Mutations of a nanobody against a bacterial TIR domain protein

The site on this target, a toll/interleukin-1 receptor (TIR) domain-containing protein from Pseudomonadota, posed a mixed chemical problem. Aromatic and aliphatic side chains lay among acidic ones, so a binder had to cover nonpolar surface without stranding charged groups away from water. All structures and binding outcomes described here were computed predictions, and none was measured in an assay.

Target sequence: MAILLDTLSTYSTRFSKSANNYNFTLRPKKVFLCHSHRDSQYVEGFIQLLKEENIEVYVDWQDETMPEKPNRETASKIQQKIQEADYFFFLATPNSVKSRWCPWEIGYADGVKKYESIFIIPTQDKYGTYYGNEYLELYQMIDRSSKGNLCFWKPFEEYGKLLVSLKY

Starting nanobody: QVKLEESGGGLVQAGRSLRLSCAASEHLLDFWAMGWFRQAPGKERESVAVIFRVLGRTSYADSVKGRFTISRDNAKKTLYLQMNSLKPEDTAVYYCAAQRSSRDRTVSWGQGTQVTVSS

Residues were numbered sequentially along each chain, not by an antibody scheme. At the start, binder A33, F37, V50, A97, Q99 and V107 surrounded target F156, while CDR2 lay against target L138. Each mutant was built on and compared with the reference, the best design up to that point.

1. V54I enlarged a CDR2 valine that rested on target L138. Introducing it was predicted to leave binding intact, and it was not kept. The isoleucine met target E134 instead, and the pose shifted, with contacts gained and lost elsewhere that may have cancelled out.

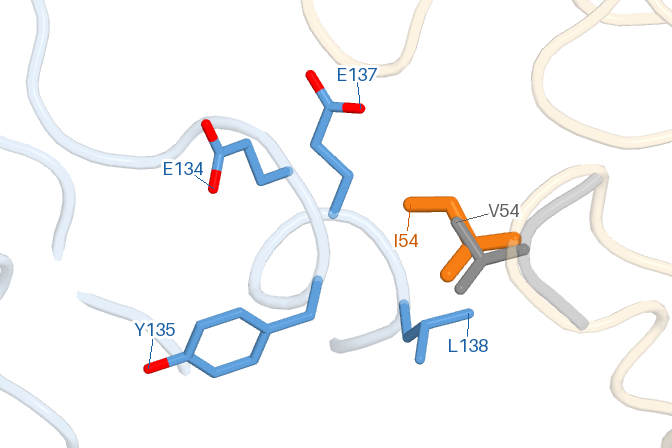
V54I near target E134, Y135, E137 and L138, with the old binder laid onto the new pose (old side chain gray, new orange, target residues blue). In every panel, a dashed line is a polar contact in that particular model; a bond that most other predictions lack is treated as absent in the text.

2. S102P replaced a CDR3 serine that hydrogen-bonded to the backbone of target E137 and Y139. In the model, the mutant appeared better at binding and became the reference. Proline gave up those bonds and lay against E137. The pose shifted, and binder W32 traded hydrogen bonds with target Y115 and the L138 backbone for one with the E137 backbone. Proline may have stiffened the loop in a favorable shape.

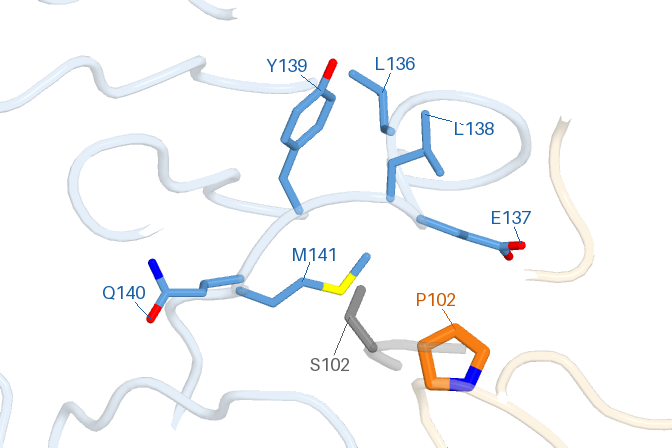
S102P beside target L136, E137, L138, Y139, Q140 and M141.

3. V107W put tryptophan in place of a CDR3 valine that touched target F156 and E158. Predicted binding worsened sharply, and the mutation was dropped. The complex could not be modelled reliably, so no new contacts could be read. The indole was plausibly too large for the space beside F156.

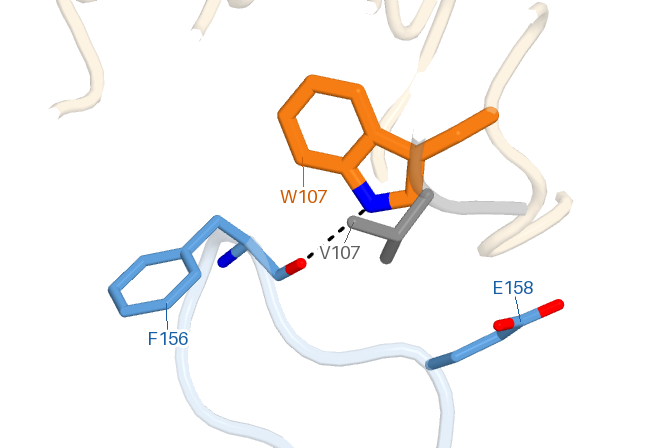
V107W with target F156 and E158.

4. G35L/P102K/V107I changed a CDR1 glycine that grazed target F156, the proline on target E137 and the valine against target F156 and E158. The variant was expected to bind far more weakly than the reference and was discarded. It had no dependable placement on the target. Leucine may have crowded F156, or lysine may have loosened the loop, but the effects could not be separated.

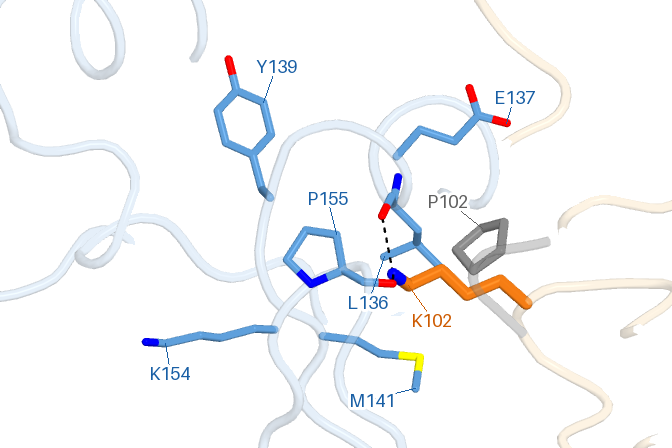
P102K among target L136, E137, Y139, M141, K154 and P155.

5. W32R exchanged a CDR1 tryptophan that contacted target E137 and P155 and hydrogen-bonded to the E137 backbone. So mutated, the binder was predicted to bind much more strongly, and it became the reference. Arginine kept those contacts and added a hydrogen bond to the backbone of target Y139, while binder V54 reached target Y135. A flexible, positive side chain with several donors probably suited the backbone carbonyls and acidic surroundings better than an indole.

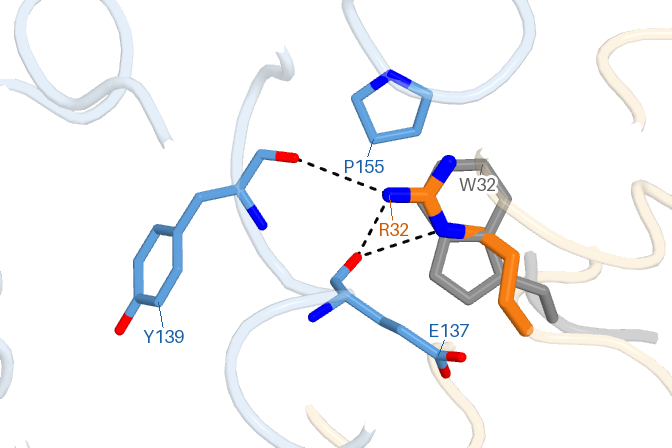
W32R with target E137, Y139 and P155.

6. R53S/V54W/Q99E altered an arginine salt-bridged to target E137, the valine on target Y135 and L138, and a CDR3 glutamine that lay against target F156 and bonded to its backbone. In predicted binding it fell far short of the reference and was rejected. Serine made no stable contact, tryptophan added target E134 to the valine's partners, and glutamate kept the glutamine's contacts. Losing the salt bridge and adding negative charge near an acidic surface were likely costs, though neither was isolated.

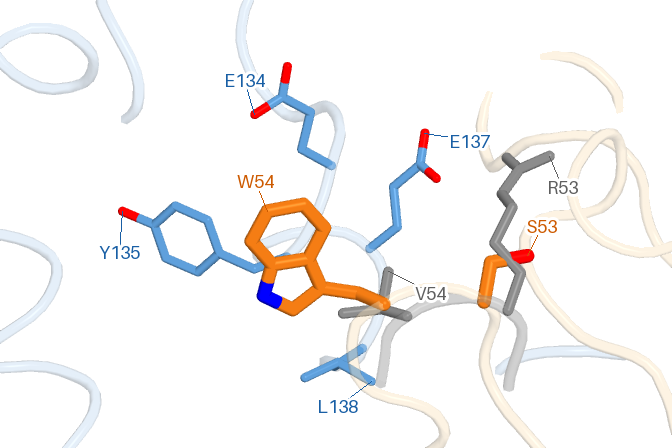
V54W and R53S near target E134, Y135, E137 and L138.

7. T106Y placed an aromatic ring at a CDR3 position that only brushed target E158. Introducing it lowered predicted binding, and threonine stayed. Tyrosine made equally marginal contact, and binder R105 newly touched E158. These contacts did not explain the decline.

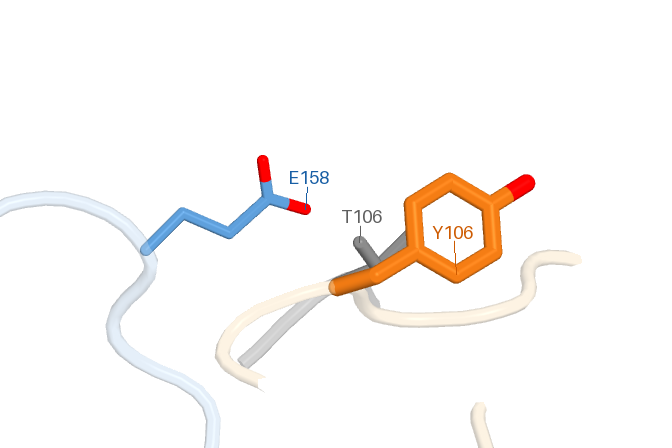
T106Y beside target E158.

8. A33V/S101G/V107I enlarged a CDR1 alanine and a CDR3 valine flanking target F156, and removed a serine side chain with no steady target partner. The valine also touched target E158 and bonded to it through its own backbone. The modelled mutant appeared better at binding, and all three mutations were carried forward. Binder V33 and I107 kept their predecessors' contacts and G101 stayed free. Binder Q99 gained a hydrogen bond to the backbone of target E157, V54 reached target E134 and E137, and P102 left E137. A closer fit around F156 or an easier turn at glycine could have helped, but no single mutation could be credited. V107I, also present in mutant 4, was evidently acceptable in this combination.

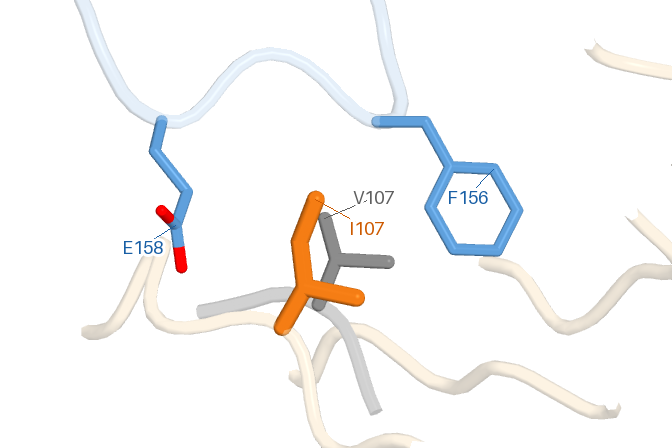
V107I with target F156 and E158.

9. R53Y substituted the CDR2 arginine paired with target E137. Computed binding worsened, and arginine was retained. Tyrosine scarcely reached E137, and binder V54 also lost its contact there. Together with mutant 6, this suggested that the position needed a positive charge, which neither a small nor a large neutral side chain supplied.

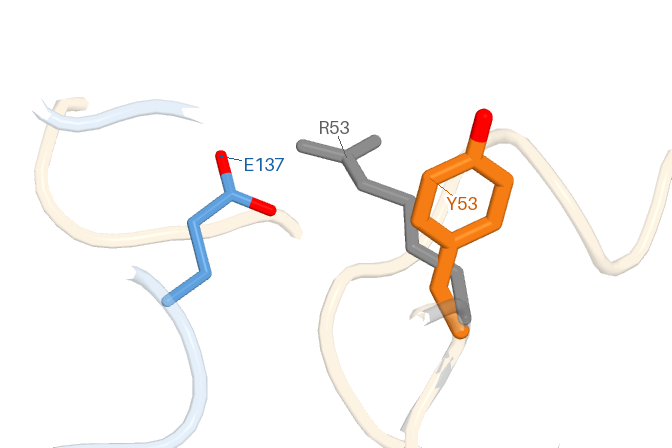
R53Y beside target E137.

10. T106Y was made again, now with A33V/S101G/V107I present and the threonine still at the fringe of target E158. The variant was expected to bind on par with the reference and was not adopted. Tyrosine again only skimmed E158. The earlier penalty may have depended on the surrounding sequence, though the contacts did not show how.

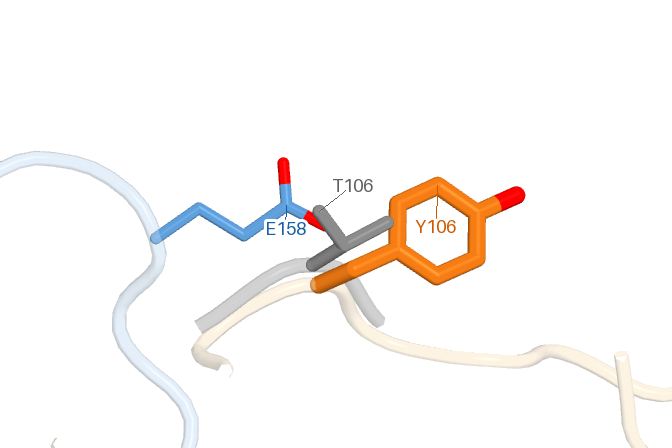
T106Y near target E158.

11. R57V shortened a CDR2 arginine that leaned on target L138. With this mutation the binder was predicted to bind about as strongly, and the reference stood. Valine covered L138 too. The arginine's salt bridge to target D110 in the starting design was already absent from the reference, so its charge probably mattered little.

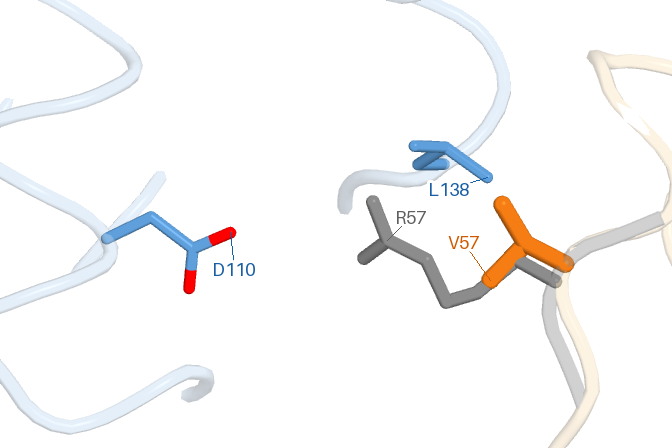
R57V with target D110 and L138.

12. L29D put an acid in place of a CDR1 leucine that had no lasting contact with the target. It roughly matched the reference in predicted binding and was not kept. Aspartate likewise found no partner, presumably lying too far from the target's acids to be repelled.

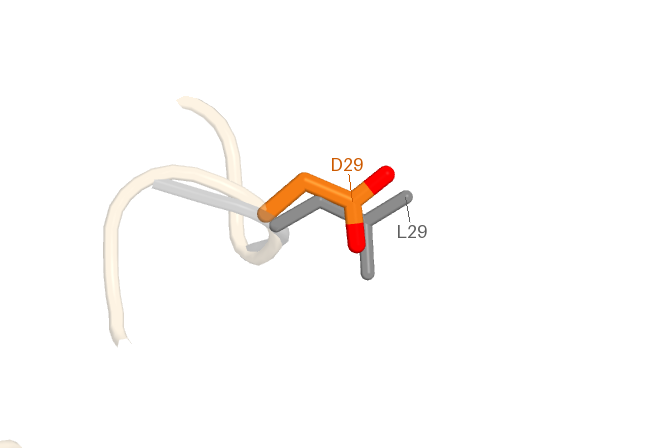
L29D, with no target residue close enough to be drawn.

13. A98Y enlarged a CDR3 alanine in glancing contact with target F156. Introducing it left predicted binding essentially intact, and alanine remained. Tyrosine engaged F156 no more closely, which suggested that its bulk pointed away from the pocket.

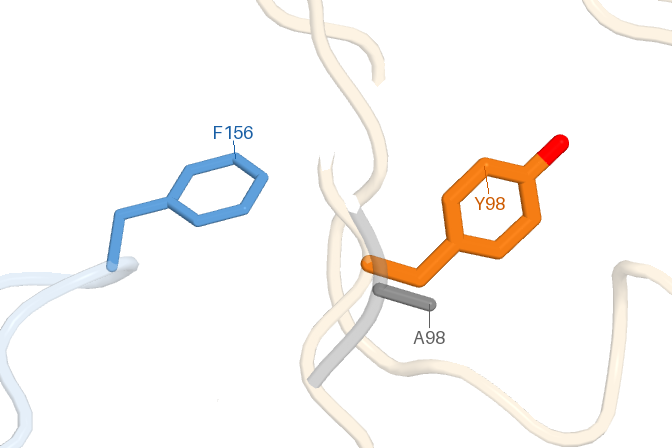
A98Y beside target F156.

14. T106K brought a positive charge to the position bordering target E158. The modelled binder appeared no better or worse, and the reference was unchanged. Lysine hardly touched E158 and formed no salt bridge, so nearness to an opposite charge was apparently not enough.

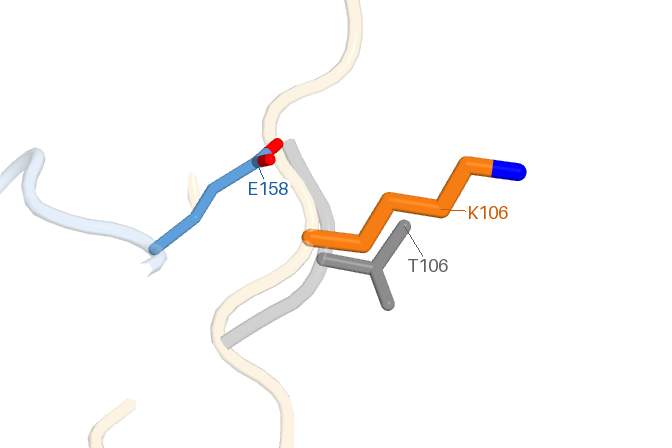
T106K with target E158.

15. P102Y/R105N/T106N changed three CDR3 residues: the proline now resting on target Y130 and M141, an arginine that paired with target D143 and lay against W153, and the threonine near target E158. Predicted binding worsened greatly, and the mutant was discarded. Tyrosine kept the proline's partners and added target L136. Binder N105 touched only E158, N106 had no stable contact, and R32 lost target P155. The missing salt bridge and the loss of proline's rigidity were both plausible causes, and neither was tested alone.

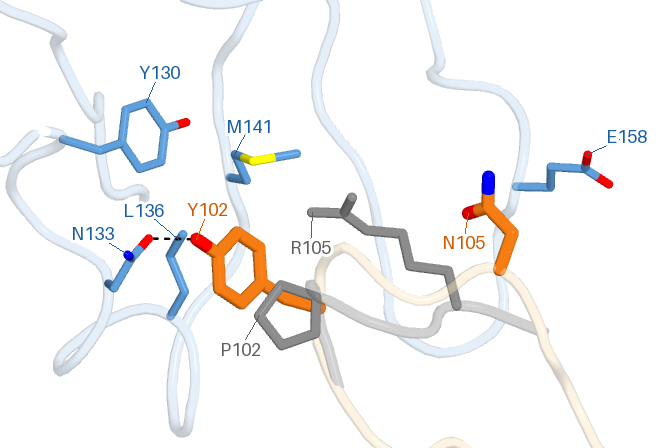
P102Y and R105N near target Y130, N133, L136, M141 and E158, with the old binder laid onto the new pose.

16. T106L gave a nonpolar side chain to the position just within reach of target E158. The variant was expected to bind about as well as the reference and was not retained. Leucine remained as peripheral as tyrosine and lysine had been, consistent with a position that contributed little directly.

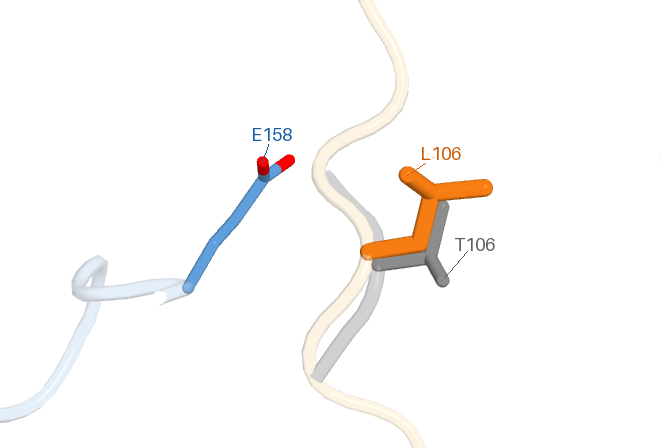
T106L beside target E158.

The best design overall was mutant 8, which carried W32R/A33V/S101G/S102P/V107I. It was predicted to bind far better than the starting nanobody, and its interface was modelled with confidence.

Final sequence: QVKLEESGGGLVQAGRSLRLSCAASEHLLDFRVMGWFRQAPGKERESVAVIFRVLGRTSYADSVKGRFTISRDNAKKTLYLQMNSLKPEDTAVYYCAAQRGPRDRTISWGQGTQVTVSS

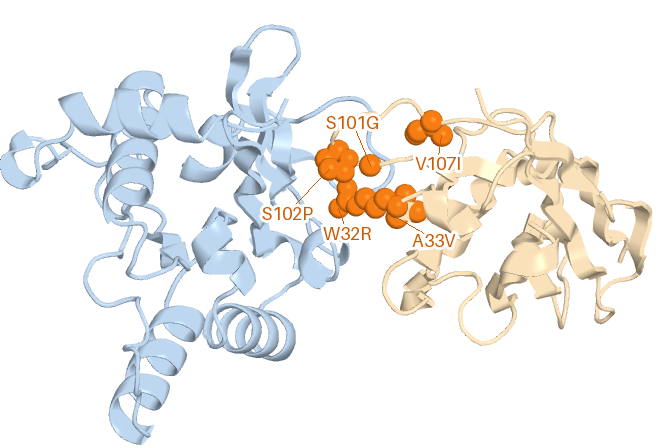
The final complex, with the target pale blue, the binder pale orange and the side chains that differ from the start as orange spheres.

The predictions favored a binder that enclosed target F156 in a largely nonpolar pocket, formed by binder V33, F37, V50, A97 and I107, with Q99 hydrogen-bonding to the nearby target backbone. Binder F52 and V54 covered target L138, and P102 supplied a rigid residue against target Y130 and M141. Arginine was favored where it had a definite partner: binder R32 at the backbone of target E137 and Y139, R53 at the E137 carboxylate and, less certainly, R105 at target D143. The substitutions tried at binder positions 29, 57, 98 and 106 offered no predicted gain. The predictions argued against tryptophan at binder position 107 and against losing the charge at 53. On the weaker evidence of combined mutations, they also discouraged bulk at 35 or 54, an acid at 99 and replacement of P102 or R105.